# Tuning a minibinder against a flatfish interleukin

The target is an interleukin, an immune signalling protein, from flatfish (Pleuronectoidei).

Target sequence: MEHFIGISFWIATLFICLQAKNIPLEDSSIPLMRRYITCEDPESRFYAPTDVKAECMATALECIEIELKGTVKEECTGKMEYLEQAVEFFEIKRKEKCPAPTTPAACECERWPQESFGKFLDKVESLLQQDASAAAQ

Starting binder, a helical protein of 71 residues: SVKEEFMQQLRVIRKTLLEKKKTATPEQLQIIRELREERPSIIRAILRAKPEDFPRIRQRIFNLRQATNAV

A model of the two together, with the target as the first chain:
């Protein structure tokens, strides 16, 4: 009984990961956030994954998701529906990467620089372009 | 919820820092900047927290509030 339950869980988890699809980059809402979301204090800072190695891609996407859900939501105002759309995009992206059993310490979000909101969005866009290029190969 | 209380405490701290910034000396501005740089880390900790993490997060917020009041 427990043996079959464990195997079924593994098979279901593997099947879900194999079904993951690449959500298109243009669904990320980055241009809309750049245009319509304002951070009241220009000195507000956001962790921005920079020069991300392939082994850190999943962690970097999660880092961005949490930054959008937390610091951006708390520090910024405007058309927040675009922030919500971006959060959903990154939730889907995180699921596409299928969880690894461990996160390398070198990939911790807090090791990346804190940047202004505009520069944070620039780094996010670069990361998504990097991710899209890797998937094409 | 406990996480919402933590977020509300951070919002009060942010408001206090912004008010103190208006009359801050250059030395105080550097301290304020350092305290503001703690916010993304604490917010991330709150969002990722499990109940066993709450005492540690509460202490971090308390320390930030004390440092903010001291500016």
């Amino acid at each position: 009984m427990e043996h079959f339950i464990g195997i079924s869980f593994w098979i279901a988890t593997l099947f879900i990961c194999l079904q993951a699809k690449n959500i298109p980059l243009e669904d990320s809402s980055i241009p809309l956030m750049r245009r319509y979301i304002t951070c009241e204090d220009p000195e507000s800072r956001f962790y921005a994954p920079t020069d991300v190695k392939a082994e850190c891609m999943a962690t970097a996407l999660e880092c961005i998701e949490i930054e959008l859900k937390g610091t951006v939501k708390e520090e910024c105002t405007g058309k927040m529906e675009y922030l919500e759309q971006a959060v959903e995009f990154f939730e889907i992206k995180r699921k596409e990467k299928c969880p690894a059993p461990t996160t390398p310490a070198a990939c911790e979000c807090e090791r990346w620089p804190q940047e202004s909101f505009g520069k944070f969005l620039d780094k996010v866009e670069s990361l998504l372009q990097q991710d899209a290029s890797a998937a094409a190969q | 919820s406990v996480k919402e209380e933590f977020m509300q405490q951070l919002r009060v701290i942010r408001k206090t820092l912004l008010e103190k910034k208006k009359t801050a000396t250059p030395e105080q501005l550097q301290i304020i900047r350092e305290l503001r740089e703690e916010r993304p880390s604490i917010i991330r900790a709150i969002l990722r927290a499990k109940p066993e993490d709450f005492p540690r997060i509460r202490q971090r917020i308390f320390n930030l509030r004390q440092a903010t009041n001291a500016v």

The site on the target combines a helical stretch (I66, E67, K69, G70, T71, E74, E75) with loop residues from E40 to Y47, along with C109, E110 and Q114. All structures and outcomes here come from computational prediction, not measurement, and real binding may differ.

Each trial makes substitutions in the parent sequence, meaning the best binder so far. Residues belong to the binder unless identified as the target's.

## Trial 1: R14P

R14, in helix 1, forms salt bridges with target E40 and E75. If the binder carried R14P, would binding get stronger?

No, it is predicted to weaken greatly. P14 makes no lasting contact, and K21, E37 and P40 also lose interactions. Proline lacks the backbone hydrogen that a helix relies on, so it probably distorts helix 1.

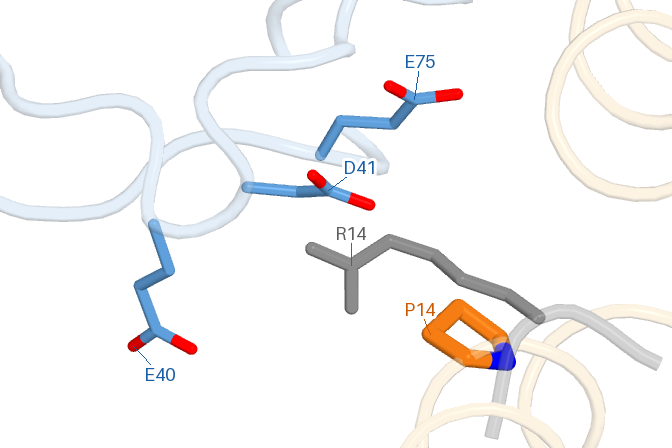
R14P, with the old side chain gray, the new one orange, and target E40, D41 and E75 blue. In every panel, a dashed line is a polar contact in that particular model; the description keeps to bonds found in a majority of the models.

## Trial 2: R11K

R11, also in helix 1, pairs with target E74. Is binding better after R11K, or not?

It is predicted to be worse. K11 keeps the salt bridge, while R14 settles against target E75 and P40 leaves target T71. Charge alone seems insufficient; arginine's longer reach and forked tip may hold the glutamate better.

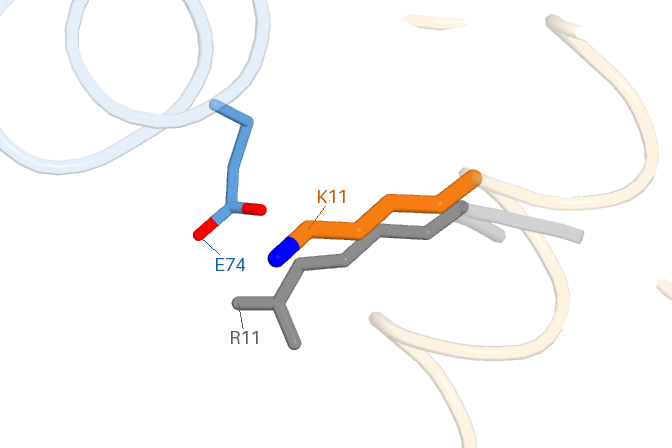
R11K beside target E74.

## Trial 3: Q28K and P40R

In helix 2, Q28 has no stable partner and P40 rests on target Y47 and T71. How do Q28K and P40R affect recognition of the target?

Predicted recognition improves, and both enter the parent sequence. K28 stays unengaged, while R40 lies against target T71 and E75. Some contacts disappear, including the R14 salt bridge to target E75. Replacing a helical proline with a positive residue near an acidic surface plausibly helps, though the substitutions are not tested separately.

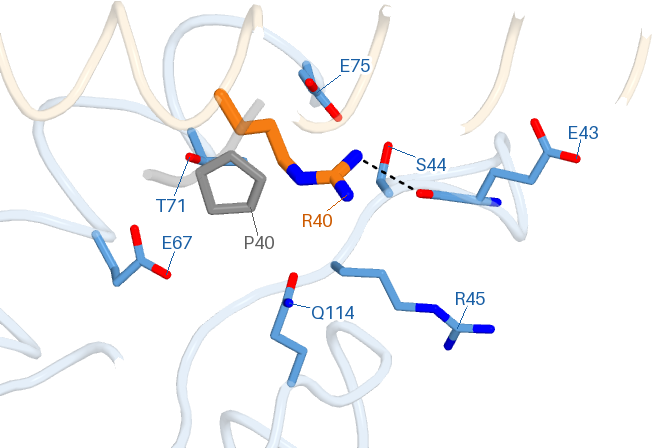
P40R among target residues including R45, T71 and E75.

## Trial 4: R14Q and S41N

R14 now hydrogen-bonds to the backbone of target E75, and S41 in helix 2 has no lasting contact. Would R14Q with S41N strengthen binding?

Yes, the model expects stronger binding, and both are carried forward. Q14 only grazes target E75, as N41 does target Y47. R36 gains a hydrogen bond to target S44, while R44 loses its salt bridge to target E110. These contacts do not explain the gain, but position 14 evidently can do without arginine.

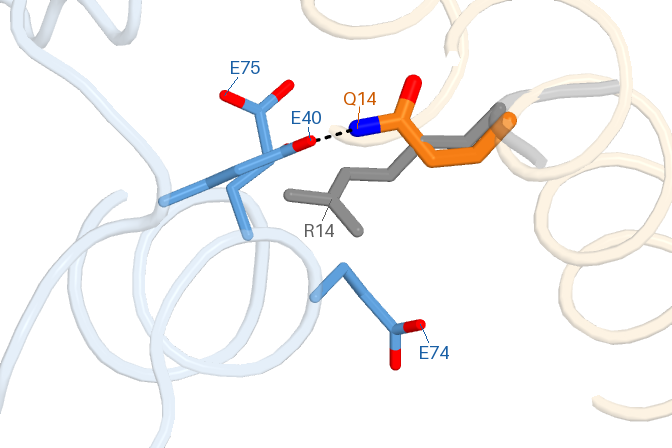
R14Q near target E40, E74 and E75.

## Trial 5: L47I and R48H

Further along helix 2, L47 touches target I66 and K69, and R48 leans on the same I66. Is binding better after L47I and R48H?

No, predicted binding is far worse. I47 keeps its partners and adds target G70, but H48 hardly reaches target I66. Isoleucine's branching near the backbone may fit poorly, or histidine may cover too little of this hydrophobic spot.

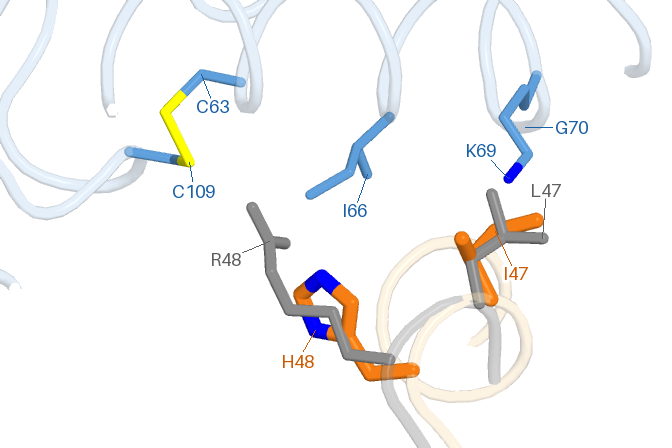
L47I and R48H with target I66, K69 and G70.

## Trial 6: R11A and R48L

R11 bridges to target E74, and R48 rests on target I66. What do R11A and R48L do to recognition?

Recognition suffers badly in the model. L48 still touches target I66, but A11 contacts nothing and R33 lets go of target E43. New polar contacts from R40, N41 and R44 do not compensate. Given trial 2, losing R11 is a likely contributor.

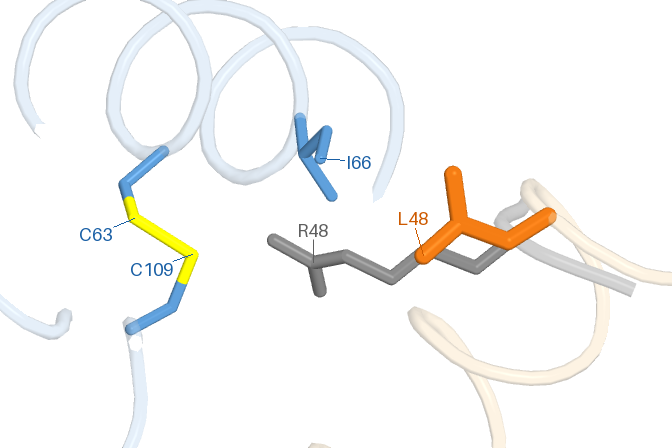
R48L with target C63, I66 and C109.

## Trial 7: R44F and R48Y

R44 meets target Y47, I66 and T71, pairs with target E67 and hydrogen-bonds to the backbone of target R45; R48 touches target I66. If the binder carried R44F and R48Y, would it bind more strongly?

No, it is expected to bind far more weakly. The model cannot place the binder reliably, so its new contacts are unknown. Aromatic rings presumably cannot replace the polar network around R44, though Y48 may share the blame.

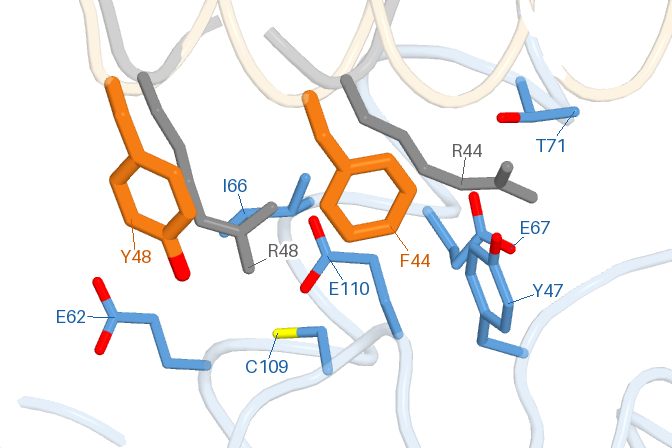
R44F and R48Y near target Y47, I66, E67 and E110.

## Trial 8: M7L and I43F

M7 in helix 1 and I43 in helix 2 both press on target E74, and I43 also covers target G70. Is binding better after M7L and I43F, or not?

It is much worse, by prediction. L7 loses touch with the target, F43 keeps the same partners, and neighbouring contacts rearrange. A bulky ring may hold the helices apart, or leucine may lack methionine's reach.

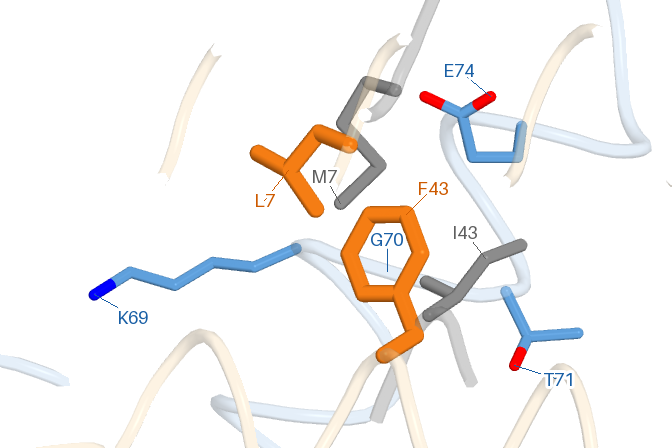
I43F and M7L with target K69, G70, T71 and E74.

## Trial 9: R11K and R40K

R11 pairs with target E74. R40 lies against target R45, T71 and E75, bonding to the backbone of the first and forming a salt bridge with the last. How does recognition respond to R11K and R40K?

Modelled recognition falls sharply. K11 keeps its salt bridge. K40 retains the backbone bond and reaches target Q114 but loses target E75, and R33 parts from target E43. R11K was already harmful alone, and the shorter side chain at 40 probably adds to the cost.

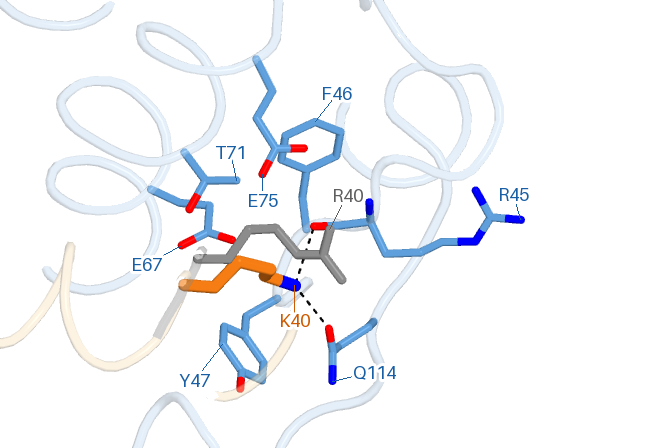
R40K with target R45, T71, E75 and Q114.

## Trial 10: R39Y and R44K

R39 pairs with target E75, while R44 links target E67 to the backbone of target R45. Would R39Y with R44K make binding stronger?

No, it is predicted to weaken instead. Y39 touches target E75 without a charge pair. K44 keeps the salt bridge and hydrogen-bonds to target T71, but drops the backbone bond. Either the lost charge or lysine's smaller tip could be responsible.

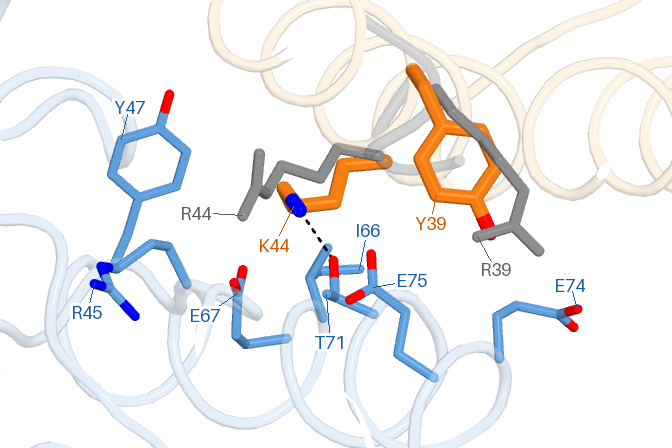
R44K and R39Y with target R45, E67, T71 and E75.

## Trial 11: R36S

R36, in helix 2, forms salt bridges with target D41 and E75 and a hydrogen bond with target S44. Is binding better after R36S, or not?

Better, the model says, and S36 joins the parent sequence. Serine merely brushes target E75, while L18 gains target D41 and L47 gains target G70; R40 and R44 each lose some packing. The contacts offer no clear explanation. Perhaps removing an arginine eases repulsion among R33, R39 and R40.

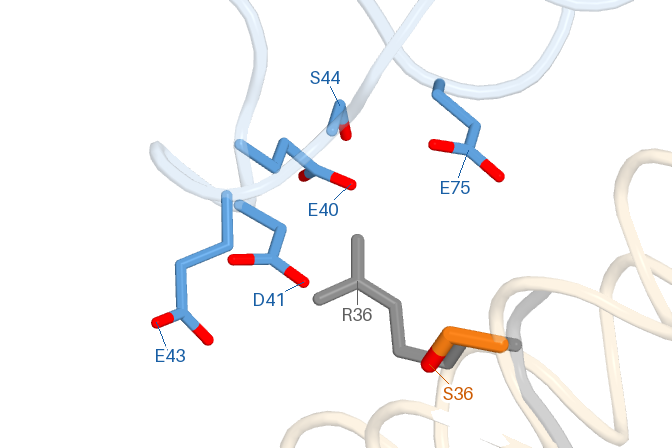
R36S near target D41, S44 and E75.

## Trial 12: M7Y and N41E

M7 rests on target E74, and N41 skims target Y47. What is the effect of M7Y and N41E on recognition?

Predicted recognition looks essentially the same, so the parent sequence stays. Y7 still meets target E74. E41 hydrogen-bonds to target Y47 but sits near the negative target E110, so attraction and repulsion may cancel.

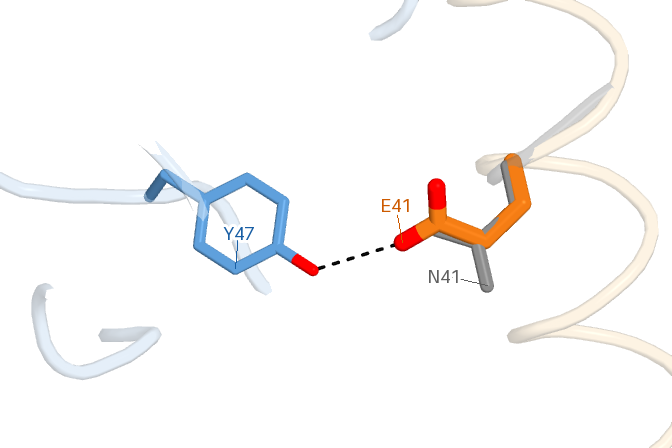
N41E beside target Y47.

## Trial 13: R33K and R44E

R33 pairs with target E43, and R44 with target E67 while touching target Y47 and T71. If the binder carried R33K and R44E, would binding strengthen?

No, computed binding is far weaker. K33 has no stable partner, and R40 loses its salt bridge to target E75. E44 touches target I66 but brings negative charge close to target E67 and E110, making repulsion a likely part of the loss.

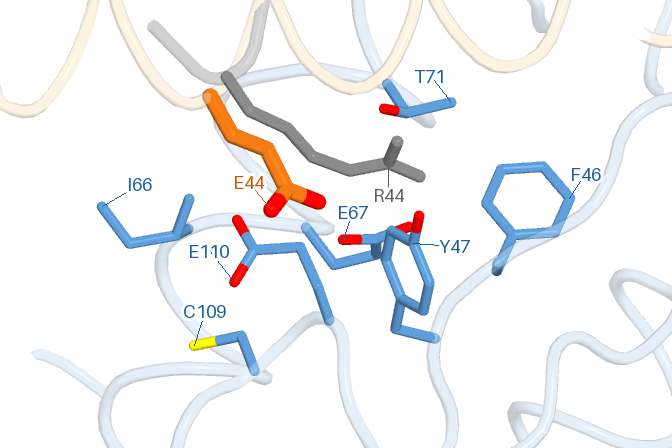
R44E with target I66, E67 and E110.

## Trial 14: E37S and R39V

E37 hydrogen-bonds to target Q114, and R39 pairs with target E75. Is binding better after E37S and R39V?

It is predicted to be about unchanged, and neither is kept. Both new side chains lose contact with the target. The old interactions seem dispensable, perhaps because R40 still engages target E75.

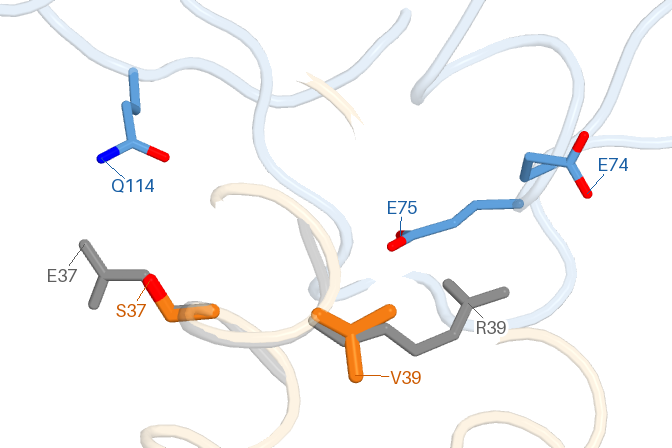
R39V and E37S with target E74, E75 and Q114.

## Trial 15: S36G and R40Y

S36 grazes target E75, while R40 holds target T71, E75 and the backbone of target R45. How do S36G and R40Y change recognition?

Recognition is expected to suffer greatly, and no dependable bound arrangement emerges. Glycine may loosen helix 2, and tyrosine cannot supply arginine's salt bridge; either could contribute.

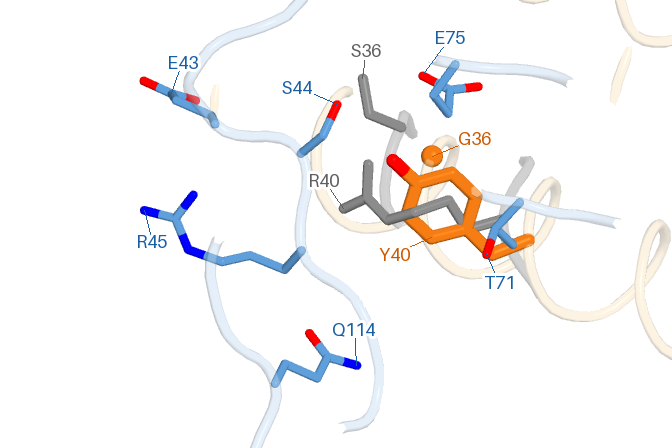
R40Y and S36G near target R45, T71 and E75.

## Trial 16: L18I and R48Q

L18, in helix 1, sits against target E40 and D41, and R48 against target I66. Would L18I with R48Q give stronger binding?

No, predicted binding stays about the same, and the parent sequence is retained. I18 keeps only target E40, and Q48 still covers target I66. This suggests that position 48 can work without a positive charge.

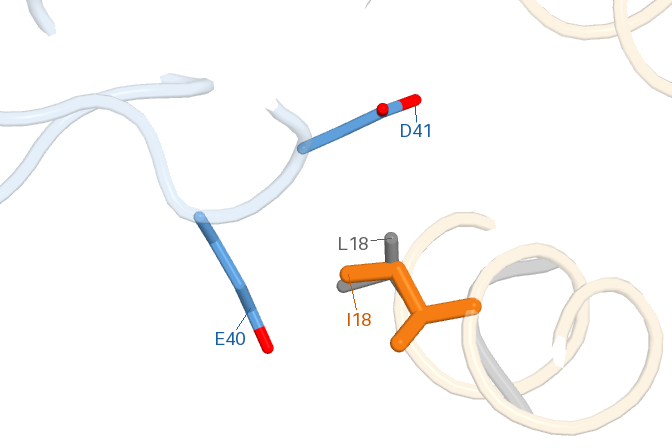
L18I beside target E40 and D41.

## Trial 17: S36L and N63D

S36 lightly touches target E75, and N63 in helix 3 makes no lasting contact. Is binding better after S36L and N63D, or not?

The model finds little difference, so neither is adopted. L36 just skims target D41 and E75, and D63 stays unengaged. Position 36 appears to have room for a larger uncharged residue.

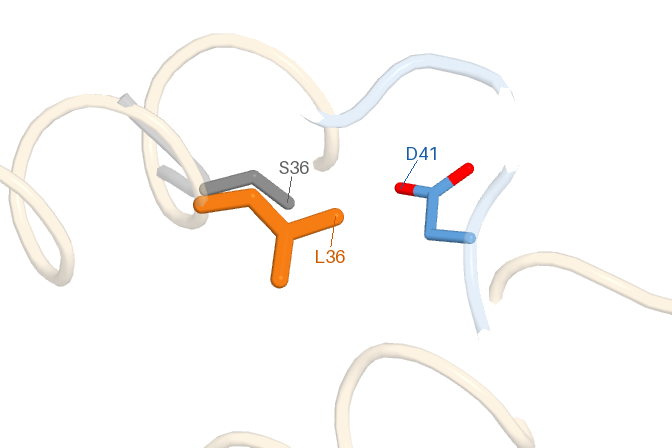
S36L beside target D41.

## Trial 18: R40Q and L47W

R40 forms its salt bridge with target E75, and L47 covers target I66, K69 and G70. What happens to recognition with R40Q and L47W?

It drops steeply in the prediction. Q40 keeps arginine's partners, but a neutral hydrogen bond replaces the salt bridge. W47 loses target I66, and L18 loses target E40. Both the missing charge and the oversized ring may matter.

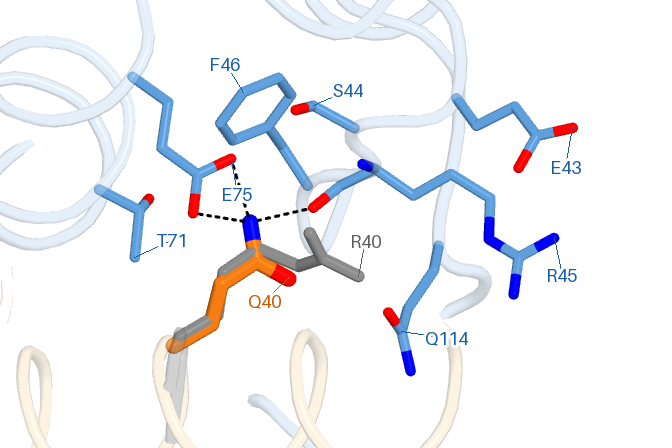
R40Q with target R45, T71 and E75.

## Trial 19: R40F

R40 spans the backbone of target R45 and the side chains of target T71 and E75. If the binder carried R40F alone, would binding get stronger?

No, it is predicted to weaken greatly. F40 nestles among target S44, F46, T71 and E75, but makes neither the salt bridge nor the backbone bond, and R33 and L47 lose some packing. Filling this space apparently cannot replace arginine's polar chemistry.

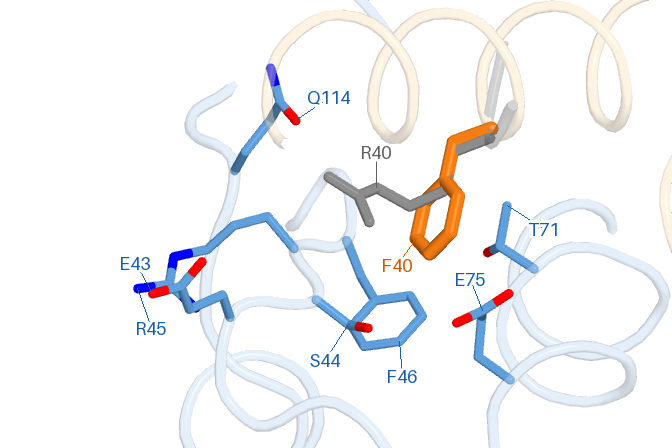
R40F among target S44, F46, T71 and E75.

## What does this target want from a binder?

The best design comes from trial 11 and carries R14Q, Q28K, R36S, P40R and S41N. It is predicted to bind far better than the start, with a confidently modelled interface.

Final sequence: SVKEEFMQQLRVIQKTLLEKKKTATPEKLQIIRELSEERRNIIRAILRAKPEDFPRIRQRIFNLRQATNAV

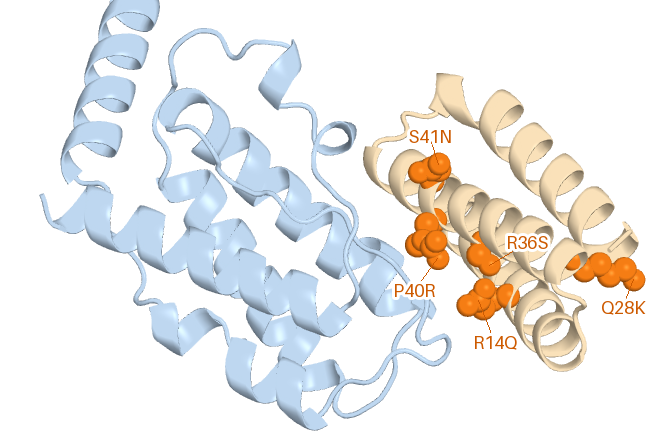
The final complex, with the target pale blue, the binder pale orange and the side chains that differ from the start as orange spheres.

The predictions favor well-placed arginines against this acidic site. Single substitutions support R11, facing target E74, and R40, linking target E75 to the backbone of target R45. Paired substitutions suggest the same for R44 at target E67. K21 and R33 add salt bridges to the target's acidic loop.

Alongside these, the predictions favor keeping medium-sized hydrophobic residues: I43 over target G70, T71 and E74, and L47 over target I66, K69 and G70, though neither is varied alone. M7 and L18 supply further packing.

Not every salt bridge helps. Position 36 does better with serine than arginine, and positions 14, 37, 39 and 48 accept certain neutral residues. The predictions argue against proline at 14, lysine in place of the key arginines, aromatic rings at 40, 43, 44 or 47, and negative charge at 44, with the firmest evidence at positions 11, 14 and 40.